# Side-chain replacements in a nanobody against octopus mL38

The target was large ribosomal subunit protein mL38 from Octopodidae, possibly a single domain of it.

Target sequence: MSENIQIRYGNTEVHPGMNLTPSMTKHQPHIKFEAEANSYYTLIMNDADFPSHSDQKMSEFQHWLIVNIPGSDLSRGDVLTEYVGPLPNKGSGYHRYVFMLYKQSKGKMEFRGERRINNRTSDGRKAYNLMDFARKHSLVEPVYGNFFQSEWDESVPKVYEQMKM

Starting nanobody: QVQLQESGGGLVQAGGSLRLSCAASGSTSSINNMGWYRQAPGKEREQVAGINNDGSTYYADSVKGRFTISRDNDTVYLQMNSLKPEDTAVYYCAAKLITNNVLEILTLYWGQGTQVTVSS

Co-folded model of the target and the binder:
């Protein structure tokens, strides 16, 4: 798989490795990808570098999880982890925010045992293991991926307050 | 690619010690951090200890003060002291890479595991 998922924050399209600010990515982006009409998809956004690139002890941090997306229609998917924008700590450098899209080989699934995480808590978001989640639910190989990098800006403290961090 | 091979597991009586080793081979200059995980029967895999590229270490609360992780070049060690029956599990070595390949950024590379059994 070599094609990127299209991610757009306002008028800005994300290219792999692009630098974006937490302010620019505060709200969930528009997502576009080529989908098979009768297939279901899982979309994940995780911070690979939490609390920093050089300190991986709480990586990954889960920012967004939507399962059972019918075709390319995200609005009809089941949001298990509500979107929270980047929250890199001051002085922690750039963090990589990675999007992965999986085709659900078993079609629509129940995803039993998964918690629902709203945008007011970090409980369940830290030290997230994407590989274990994918294995548990038979998500074999991602079909698309993209990422951007972000470092602290003045919007981050309010996100920490919202998340009770 | 990175390949990980664990060794040092076995049967030990409660209160005893074991030292696990994990040798990394392949593209080892691209390793960011390494660590140990364990999985007991019927339980989810849990992180036990890790060592970052800068040498800093971290531990699960259940093993703090008893386990020590260390790294010598491409080999990581887990010294396990004061072992308890609750420590019985398959122990897995894991590594993350330094990479900006989107398909690899969130990938953990795993060894095949080594059994640790602590008898009472």
């Amino acid at each position: 798989m070599s094609e990127n998922i299209q991610i757009r924050y306002g008028n800005t399209e994300v290219h792999p490795g692009m630098n974006l600010t937490p302010s620019m990515t505060k709200h969930q982006p528009h997502i576009k990808f080529e989908a098979e009409a009768n297939s279901y998809y899982t979309l994940i956004m995780n911070d690979a570098d939490f609390p920093s690139h050089s300190d991986q002890k709480m990586s990954e941090f889960q920012h967004w999880l939507i399962v059972n997306i019918p075709g390319s229609d995200l609005s009809r998917g089941d949001v298990l982890t509500e979107y929270v924008g980047p929250l890199p700590n001051k002085g922690s450098g750039y963090h990589r925010y990675v999007f992965m899209l999986y085709k659900q080989s078993k079609g629509k699934m129940e995803f039993r045992g998964e918690r629902r995480i709203n945008n007011r808590t970090s409980d369940g978001r830290k030290a997230y293991n994407l590989m274990d989640f994918a294995r548990k639910h038979s998500l074999v190989e991602p079909v698309y991926g993209n990422f951007f990098q972000s470092e602290w800006d003045e919007s981050v403290p309010k996100v920490y307050e919202q998340m009770k961090m | 690619q990175v390949q990980l091979q664990e060794s040092g597991g076995g049967l030990v009586q409660a209160g005893g010690s074991l030292r696990l080793s994990c040798a990394a081979s392949g593209s080892t200059s691209s390793i960011n951090n390494m660590g140990w995980y364990r999985q007991a029967p019927g339980k989810e895999r849990e992180q036990v200890a890790g060592i970052n590229n800068d040498g800093s270490t971290y531990y699960a609360d259940s093993v703090k003060g008893r386990f020590t992780i260390s790294r010598d070049n491409d080999t990581v060690y887990l010294q396990m002291n004061s072992l308890k029956p609750e420590d019985t599990a398959v122990y897995y070595c894991a590594a993350k890479l330094i990479t900006n390949n989107v398909l690899e950024i969130l990938t953990l590379y795993w060894g095949q595991g080594t059994q640790v059994t602590v008898s009472s």

Residues are numbered sequentially along each chain, not by an antibody scheme. The site combined a strand surface (target Arg96 to Met100 and Val143 to Phe147), a neighboring helix bearing Leu130 and Met131, and a largely polar loop from His53 to Glu60. The binder's CDR3 lay across the strands, while CDR1 and CDR2 met the loop.

All structures and changes in binding were computed, and none was checked by experiment. Each variant carried replacements in the incumbent, the best binder design up to that point.

## Asparagine 33 to isoleucine, serine 56 to asparagine, threonine 107 to tyrosine, leucine 108 to isoleucine

Binder Asn33 had rested against target Gln56, and Ser56 had no steady partner. Thr107 and Leu108 had grazed target Met131, the latter also Asn129. The variant ranked better and became the incumbent.

Ile33 kept target Gln56 and added Met58, Asn56 met target Gln56, and Tyr107 settled against target Met131. Binder Ile108 and Ala94 also reached Met58, while binder Gln47 hydrogen-bonded to the loop's backbone. Covering the methionines with nonpolar surface may have helped, though no replacement was tested alone.

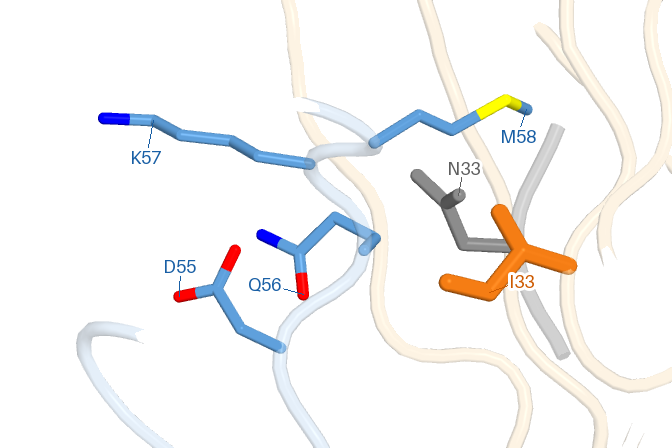
Asparagine 33 to isoleucine (old side chain gray, new orange), with target Asp55 to Met58 in blue. Here and below, any dashes link polar atoms that lie close in one sampled model; the text follows the consensus of the predictions, so the two can differ.

## Isoleucine 51 to methionine, leucines 103 and 106 to isoleucine, isoleucine 108 to threonine

Ile51 had brushed target Gln56, Leu103 had contacted target Met100 and Pro142, and Ile108 had met target Met58. Leu106 had occupied a pocket formed by target Ala48, Glu60, Val98 and Leu130. This combination ranked far worse and could not be placed confidently. Branching nearer the backbone may have spoiled the leucines' fit.

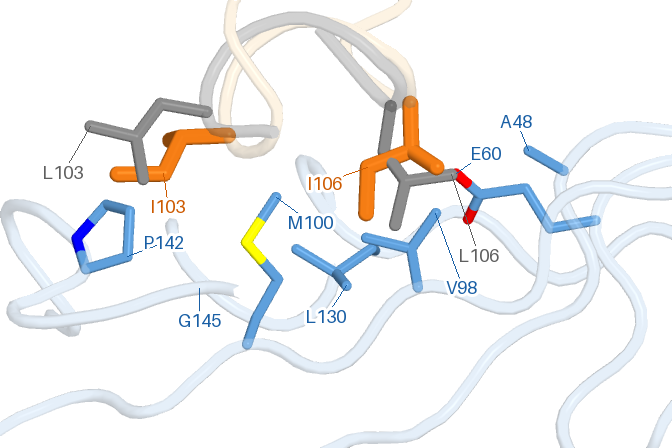
Leucines 103 and 106 to isoleucine, with target Val98, Met100 and Leu130.

## Threonine 99 to glutamate, leucine 106 to methionine

Thr99 had made a backbone hydrogen bond with target Arg96, and Leu106 had sat in the pocket. The pair was computed to be strongly unfavorable. Glutamate might have been expected to suit a nearby arginine, but no reliable complex emerged to explain the loss.

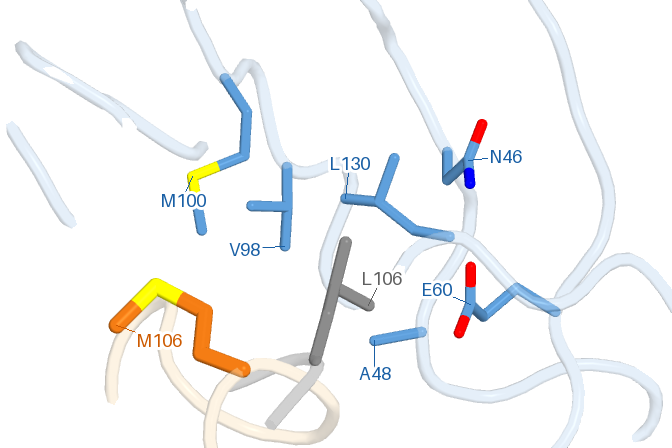
Leucine 106 to methionine, overlaid on the earlier pose, with target Ala48, Val98 and Leu130.

## Isoleucine 98 to lysine, leucine 103 to tyrosine

Ile98 had lacked a lasting contact, whereas Leu103 had lain against target Met100 and Pro142. Expected to be a stronger binder, this variant became the incumbent.

Tyr103 retained those partners, extended to target Tyr144 and Gly145, and hydrogen-bonded to the Gly145 backbone. Lys98 found no steady partner, and binder Ile108 lost target Met58. Tyrosine seemed the likelier contributor, since its ring can cover a strand while its hydroxyl bonds to exposed backbone, but its effect was not isolated.

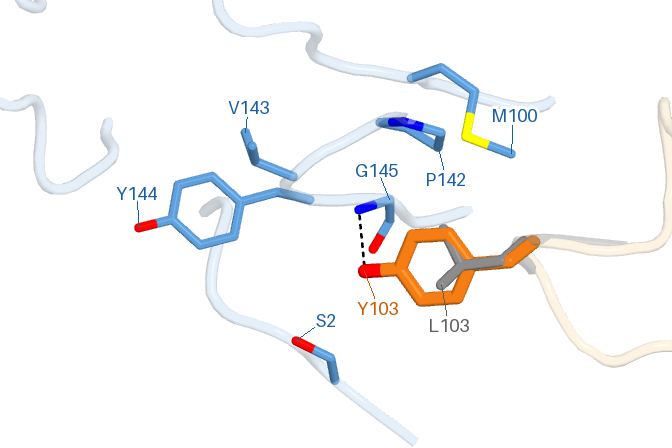
Leucine 103 to tyrosine, with target Met100, Pro142, Tyr144 and Gly145.

## Asparagine 56 to glutamine, isoleucine 105 to leucine

Asn56 had only skimmed target Ser54, while Ile105 had pressed against target Arg96, Val98 and Phe147. The variant ranked much lower. Leu105 kept the same partners and the new glutamine met target Gln56, so the contacts did not explain the drop.

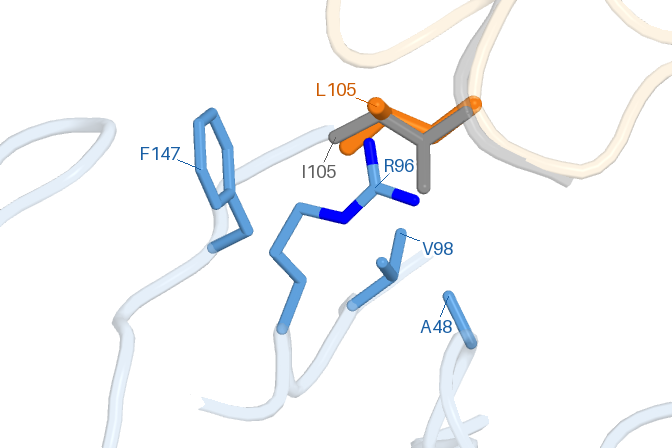
Isoleucine 105 to leucine, with target Arg96, Val98 and Phe147.

## Tyrosine 58 to histidine, valine 102 to leucine

Tyr58 had covered target Asp55 to Lys57, and Val102 had covered target Gly145 to Phe147. A much weaker binder was predicted.

His58 retained only target Lys57, and Leu102 added target Met1. Despite some gains elsewhere, binder Tyr103 lost target Met100 and Tyr144, and binder Gln47 lost its bond to target Gln56. The smaller ring probably covered the loop less well, and leucine may have displaced its tyrosine neighbor.

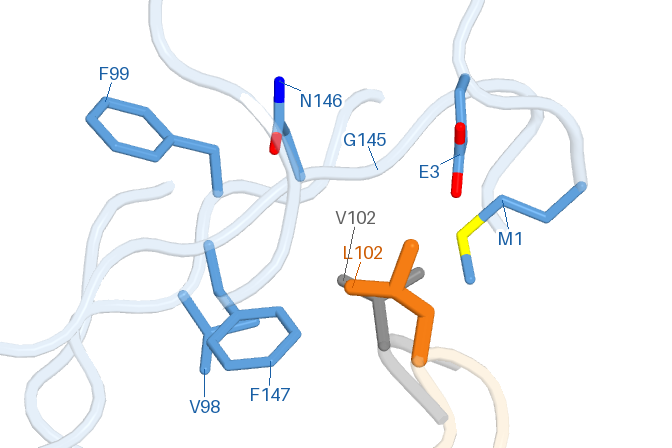
Valine 102 to leucine, with target Met1 and Gly145 to Phe147.

## Asparagine 52 to threonine, valine 102 to methionine

Asn52 had lightly touched target Ser54, and Val102 had lain along target Gly145 to Phe147. The result ranked far below the incumbent, with no dependable binding geometry. Methionine was possibly too long for a position so close to the strand.

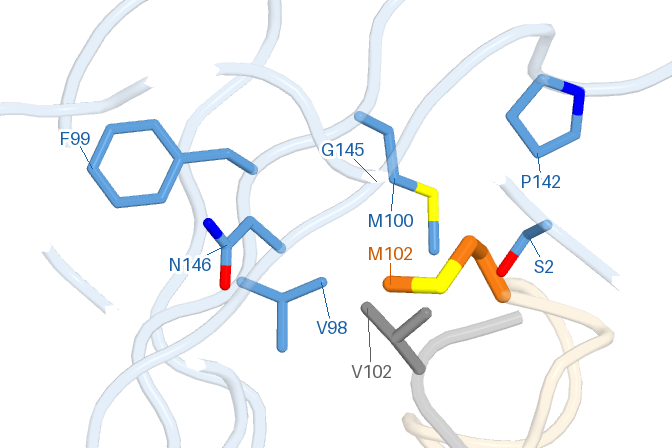
Valine 102 to methionine, with target Val98, Gly145 and Asn146.

## Asparagine 56 to serine, lysine 98 to isoleucine, asparagine 100 to arginine, tyrosine 107 to glycine

Asn56 and Lys98 had made little or no contact. Asn100 had hydrogen-bonded to target Arg96 and leaned on Phe147, and Tyr107 had covered target Met131. The set was computed to be highly unfavorable, and its placement was uncertain. Because positions 56 and 98 merely reverted, repulsion between arginines or loss of the tyrosine ring seemed likelier causes.

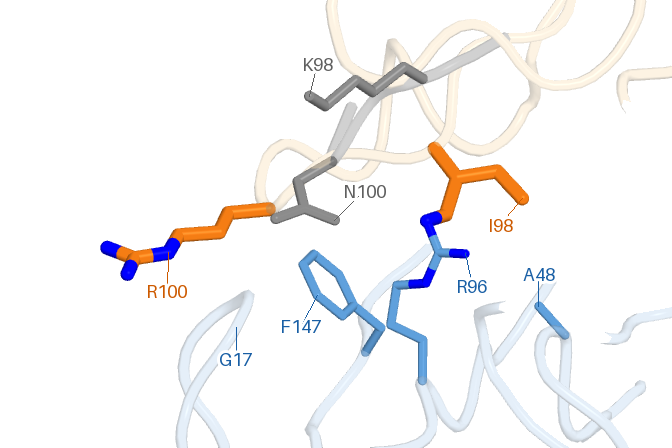
Asparagine 100 to arginine and lysine 98 to isoleucine, with target Arg96 and Phe147.

## Asparagine 32 to tyrosine, tyrosine 103 to tryptophan, leucine 106 to phenylalanine, tyrosine 107 to valine

Asn32 had grazed target His53, Tyr103 had bonded to target Gly145, Leu106 had held the pocket, and Tyr107 had met target Met131. This variant ranked far worse.

Tyr32 gained a bond to the target His53 backbone, and Phe106 added target Asn46 and Met131. However, Trp103 lacked the Gly145 bond, Val107 scarcely reached Met131, and binder Val102 and Ile105 both left target Phe147. The larger rings may have levered CDR3 out of position.

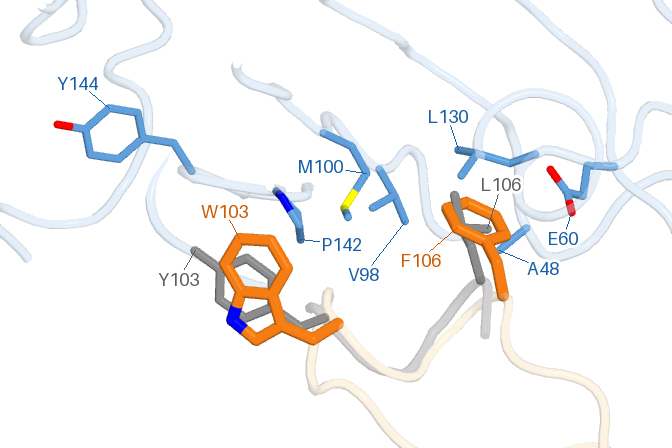
Leucine 106 to phenylalanine and tyrosine 103 to tryptophan, with target Val98, Met100 and Leu130.

## Isoleucine 33 to lysine, asparagine 56 to serine, tyrosine 103 to arginine, tyrosine 107 to proline

Ile33 had contacted target Gln56, Asn56 had brushed target Ser54, and the tyrosines had covered the target's Gly145 region and Met131. Binding was expected to be much weaker, and no trustworthy pose resulted. Charges at packing positions, or proline's backbone constraint, could have been responsible.

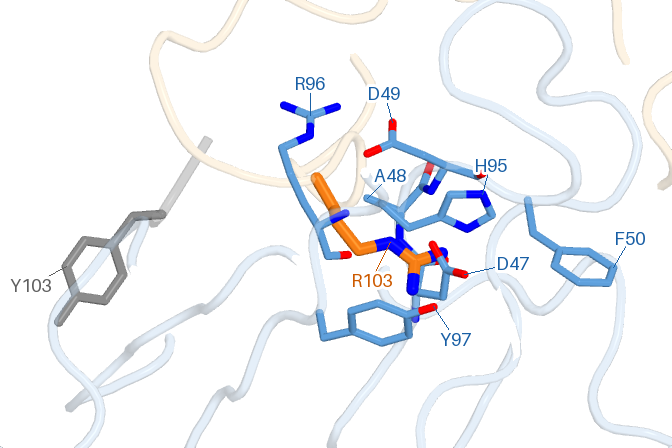
Tyrosine 103 to arginine, overlaid on the earlier pose, with target Asp47, Asp49 and Arg96.

## Asparagine 100 to phenylalanine, leucine 106 to methionine

Asn100 had engaged target Arg96 and Phe147, with Leu106 in the pocket. Together the replacements ranked much lower. Phe100 kept both neighbors without the hydrogen bond, and Met106 had no stable contact. Losing the polar bond and vacating the pocket plausibly both mattered.

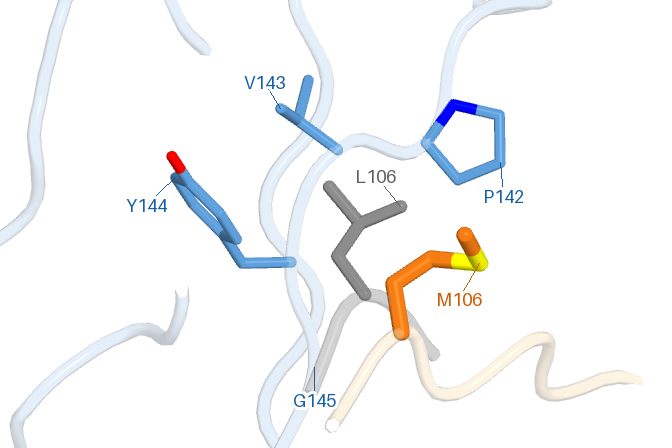
Leucine 106 to methionine, with the old binder overlaid on the new pose and target Pro142 to Gly145 shown.

## Asparagine 32 to arginine, tyrosine 58 to phenylalanine

Asn32 had just reached target His53, and Tyr58 had spanned target Asp55 to Lys57. The computed effect was very unfavorable. Without a credible complex, the added charge and missing hydroxyl could not be told apart as causes.

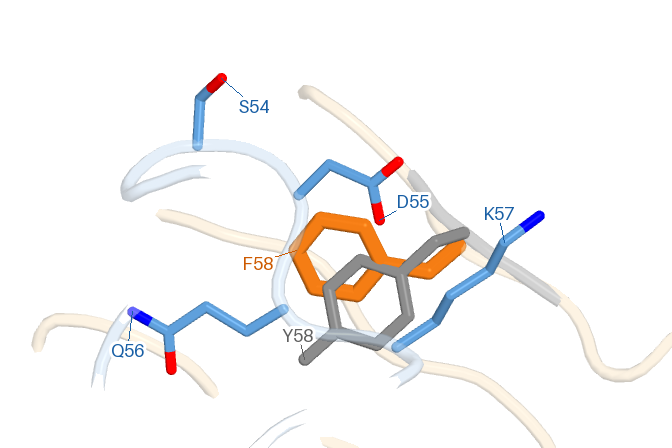
Tyrosine 58 to phenylalanine, overlaid on the earlier pose, with target Ser54 to Lys57.

## Asparagine 52 to alanine, threonine 99 to tyrosine, tyrosine 103 to leucine, leucine 106 to phenylalanine

Asn52 had skimmed target Ser54, Thr99 and Tyr103 had bonded to target Arg96 and Gly145 respectively, and Leu106 had occupied the pocket. The variant ranked far lower and had no well-defined pose. Removing the hydroxyl at 103 while adding bulk nearby may have disrupted CDR3's fit.

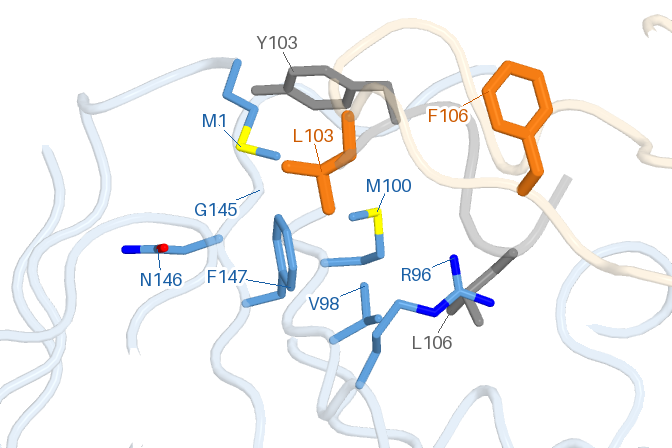
Tyrosine 103 to leucine and leucine 106 to phenylalanine, with target Val98, Met100 and Gly145.

## Isoleucine 33 to valine, asparagine 52 to phenylalanine, tyrosines 58 and 107 to serine

Ile33, Tyr58 and, marginally, Asn52 had touched the target's polar loop, while Tyr107 had rested on target Met131. This design was expected to bind far more weakly, and its orientation was unresolved. Serines were probably too small to replace the rings' packing.

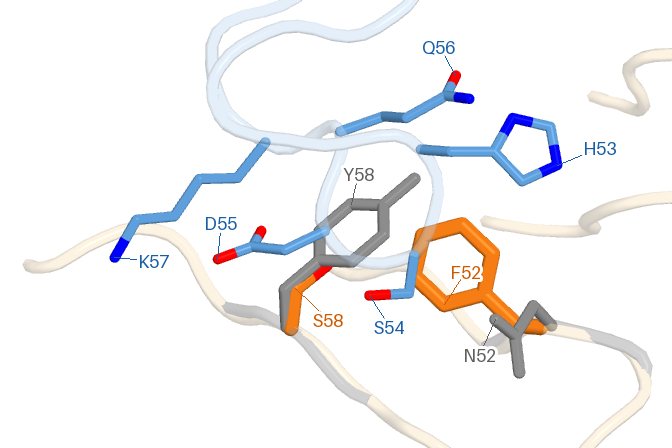
Tyrosine 58 to serine and asparagine 52 to phenylalanine, overlaid on the earlier pose, with target His53 to Lys57.

## Valine 102 to tyrosine, leucine 106 to phenylalanine

Val102 had faced target Gly145 to Phe147, and Leu106 the pocket. The pair ranked much worse. Tyr102 bonded to the target Gly145 backbone and Phe106 added target Asn46, but binder Tyr103 lost target Tyr144 and Gly145, including its hydrogen bond. The new tyrosine apparently competed with its neighbor.

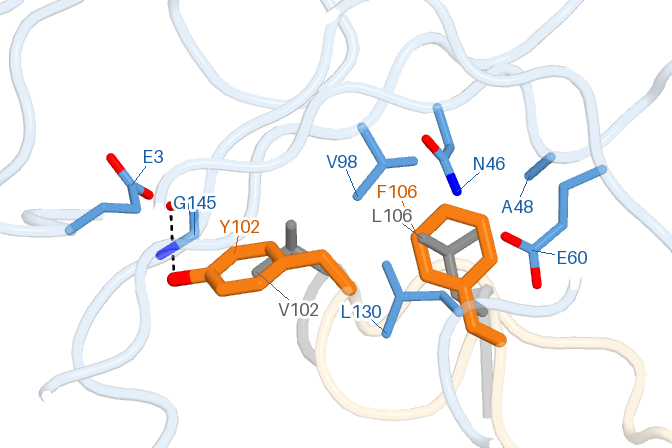
Leucine 106 to phenylalanine and valine 102 to tyrosine, with target Asn46, Val98 and Gly145.

## Asparagine 100 to glycine, valine 102 to isoleucine, tyrosine 107 and isoleucine 108 to leucine

Asn100 had bonded to target Arg96 and shared target Phe147 with Val102. Tyr107 and, faintly, Ile108 had touched target Met131. The combination was computed to be strongly unfavorable, without a convincing placement. Glycine may have loosened CDR3 while removing a bonding side chain.

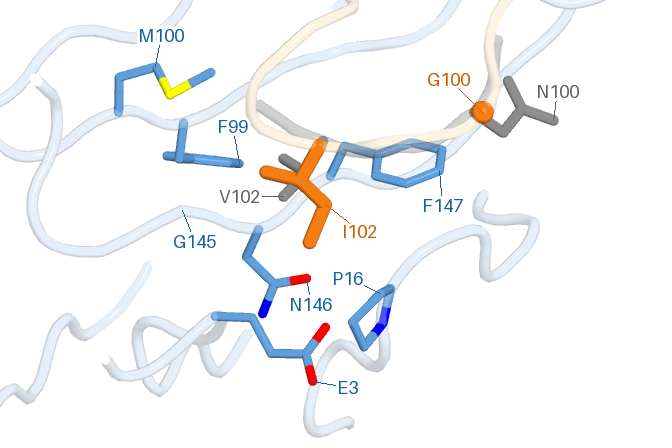
Valine 102 to isoleucine and asparagine 100 to glycine, with target Gly145 to Phe147.

## The resulting design and the target's preferences

The best design ranked far better than the start and had a confidently predicted interface. It carried Ile33, Asn56, Tyr107 and Ile108 from the first variant, and Lys98 and Tyr103 from the fourth.

Final nanobody: QVQLQESGGGLVQAGGSLRLSCAASGSTSSINIMGWYRQAPGKEREQVAGINNDGNTYYADSVKGRFTISRDNDTVYLQMNSLKPEDTAVYYCAAKLKTNNVYEILYIYWGQGTQVTVSS

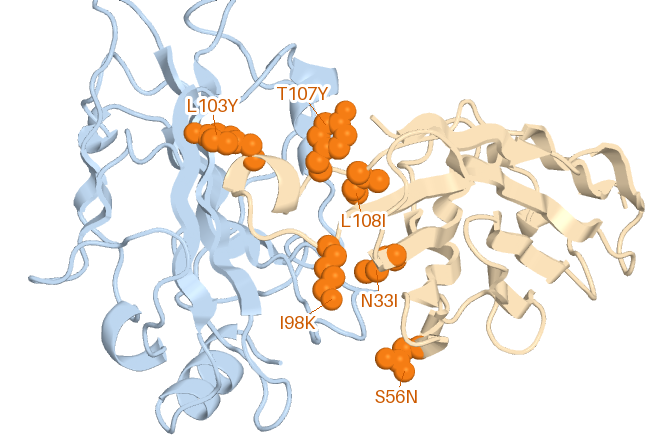
The final complex, with the target pale blue, the binder pale orange and side chains changed from the start as orange spheres.

The predictions favored a CDR3 closely fitted to the target strands: compact aliphatic side chains at binder 102 and 105, leucine at 106 in the pocket, and tyrosine at 103 for both packing and a bond to target Gly145. Binder Asn100 and the Thr99 backbone held target Arg96, while an aromatic ring at 107 covered target Met131.

Along the polar loop, they favored packing from binder Ile33 and Tyr58, with hydrogen bonds from binder Gln47 and Lys96. Framework Arg45 formed a salt bridge with target Asp132, although it remained near the like-charged Arg135.

Every variant that enlarged Val102, replaced Leu106, Asn100 or Tyr58, or removed Tyr103 or Tyr107 ranked far lower. Those replacements always came with others, so each is only a provisional thing to avoid. Conservative replacements offered no safety, and new contacts were not favored when they displaced Tyr103 from the strands.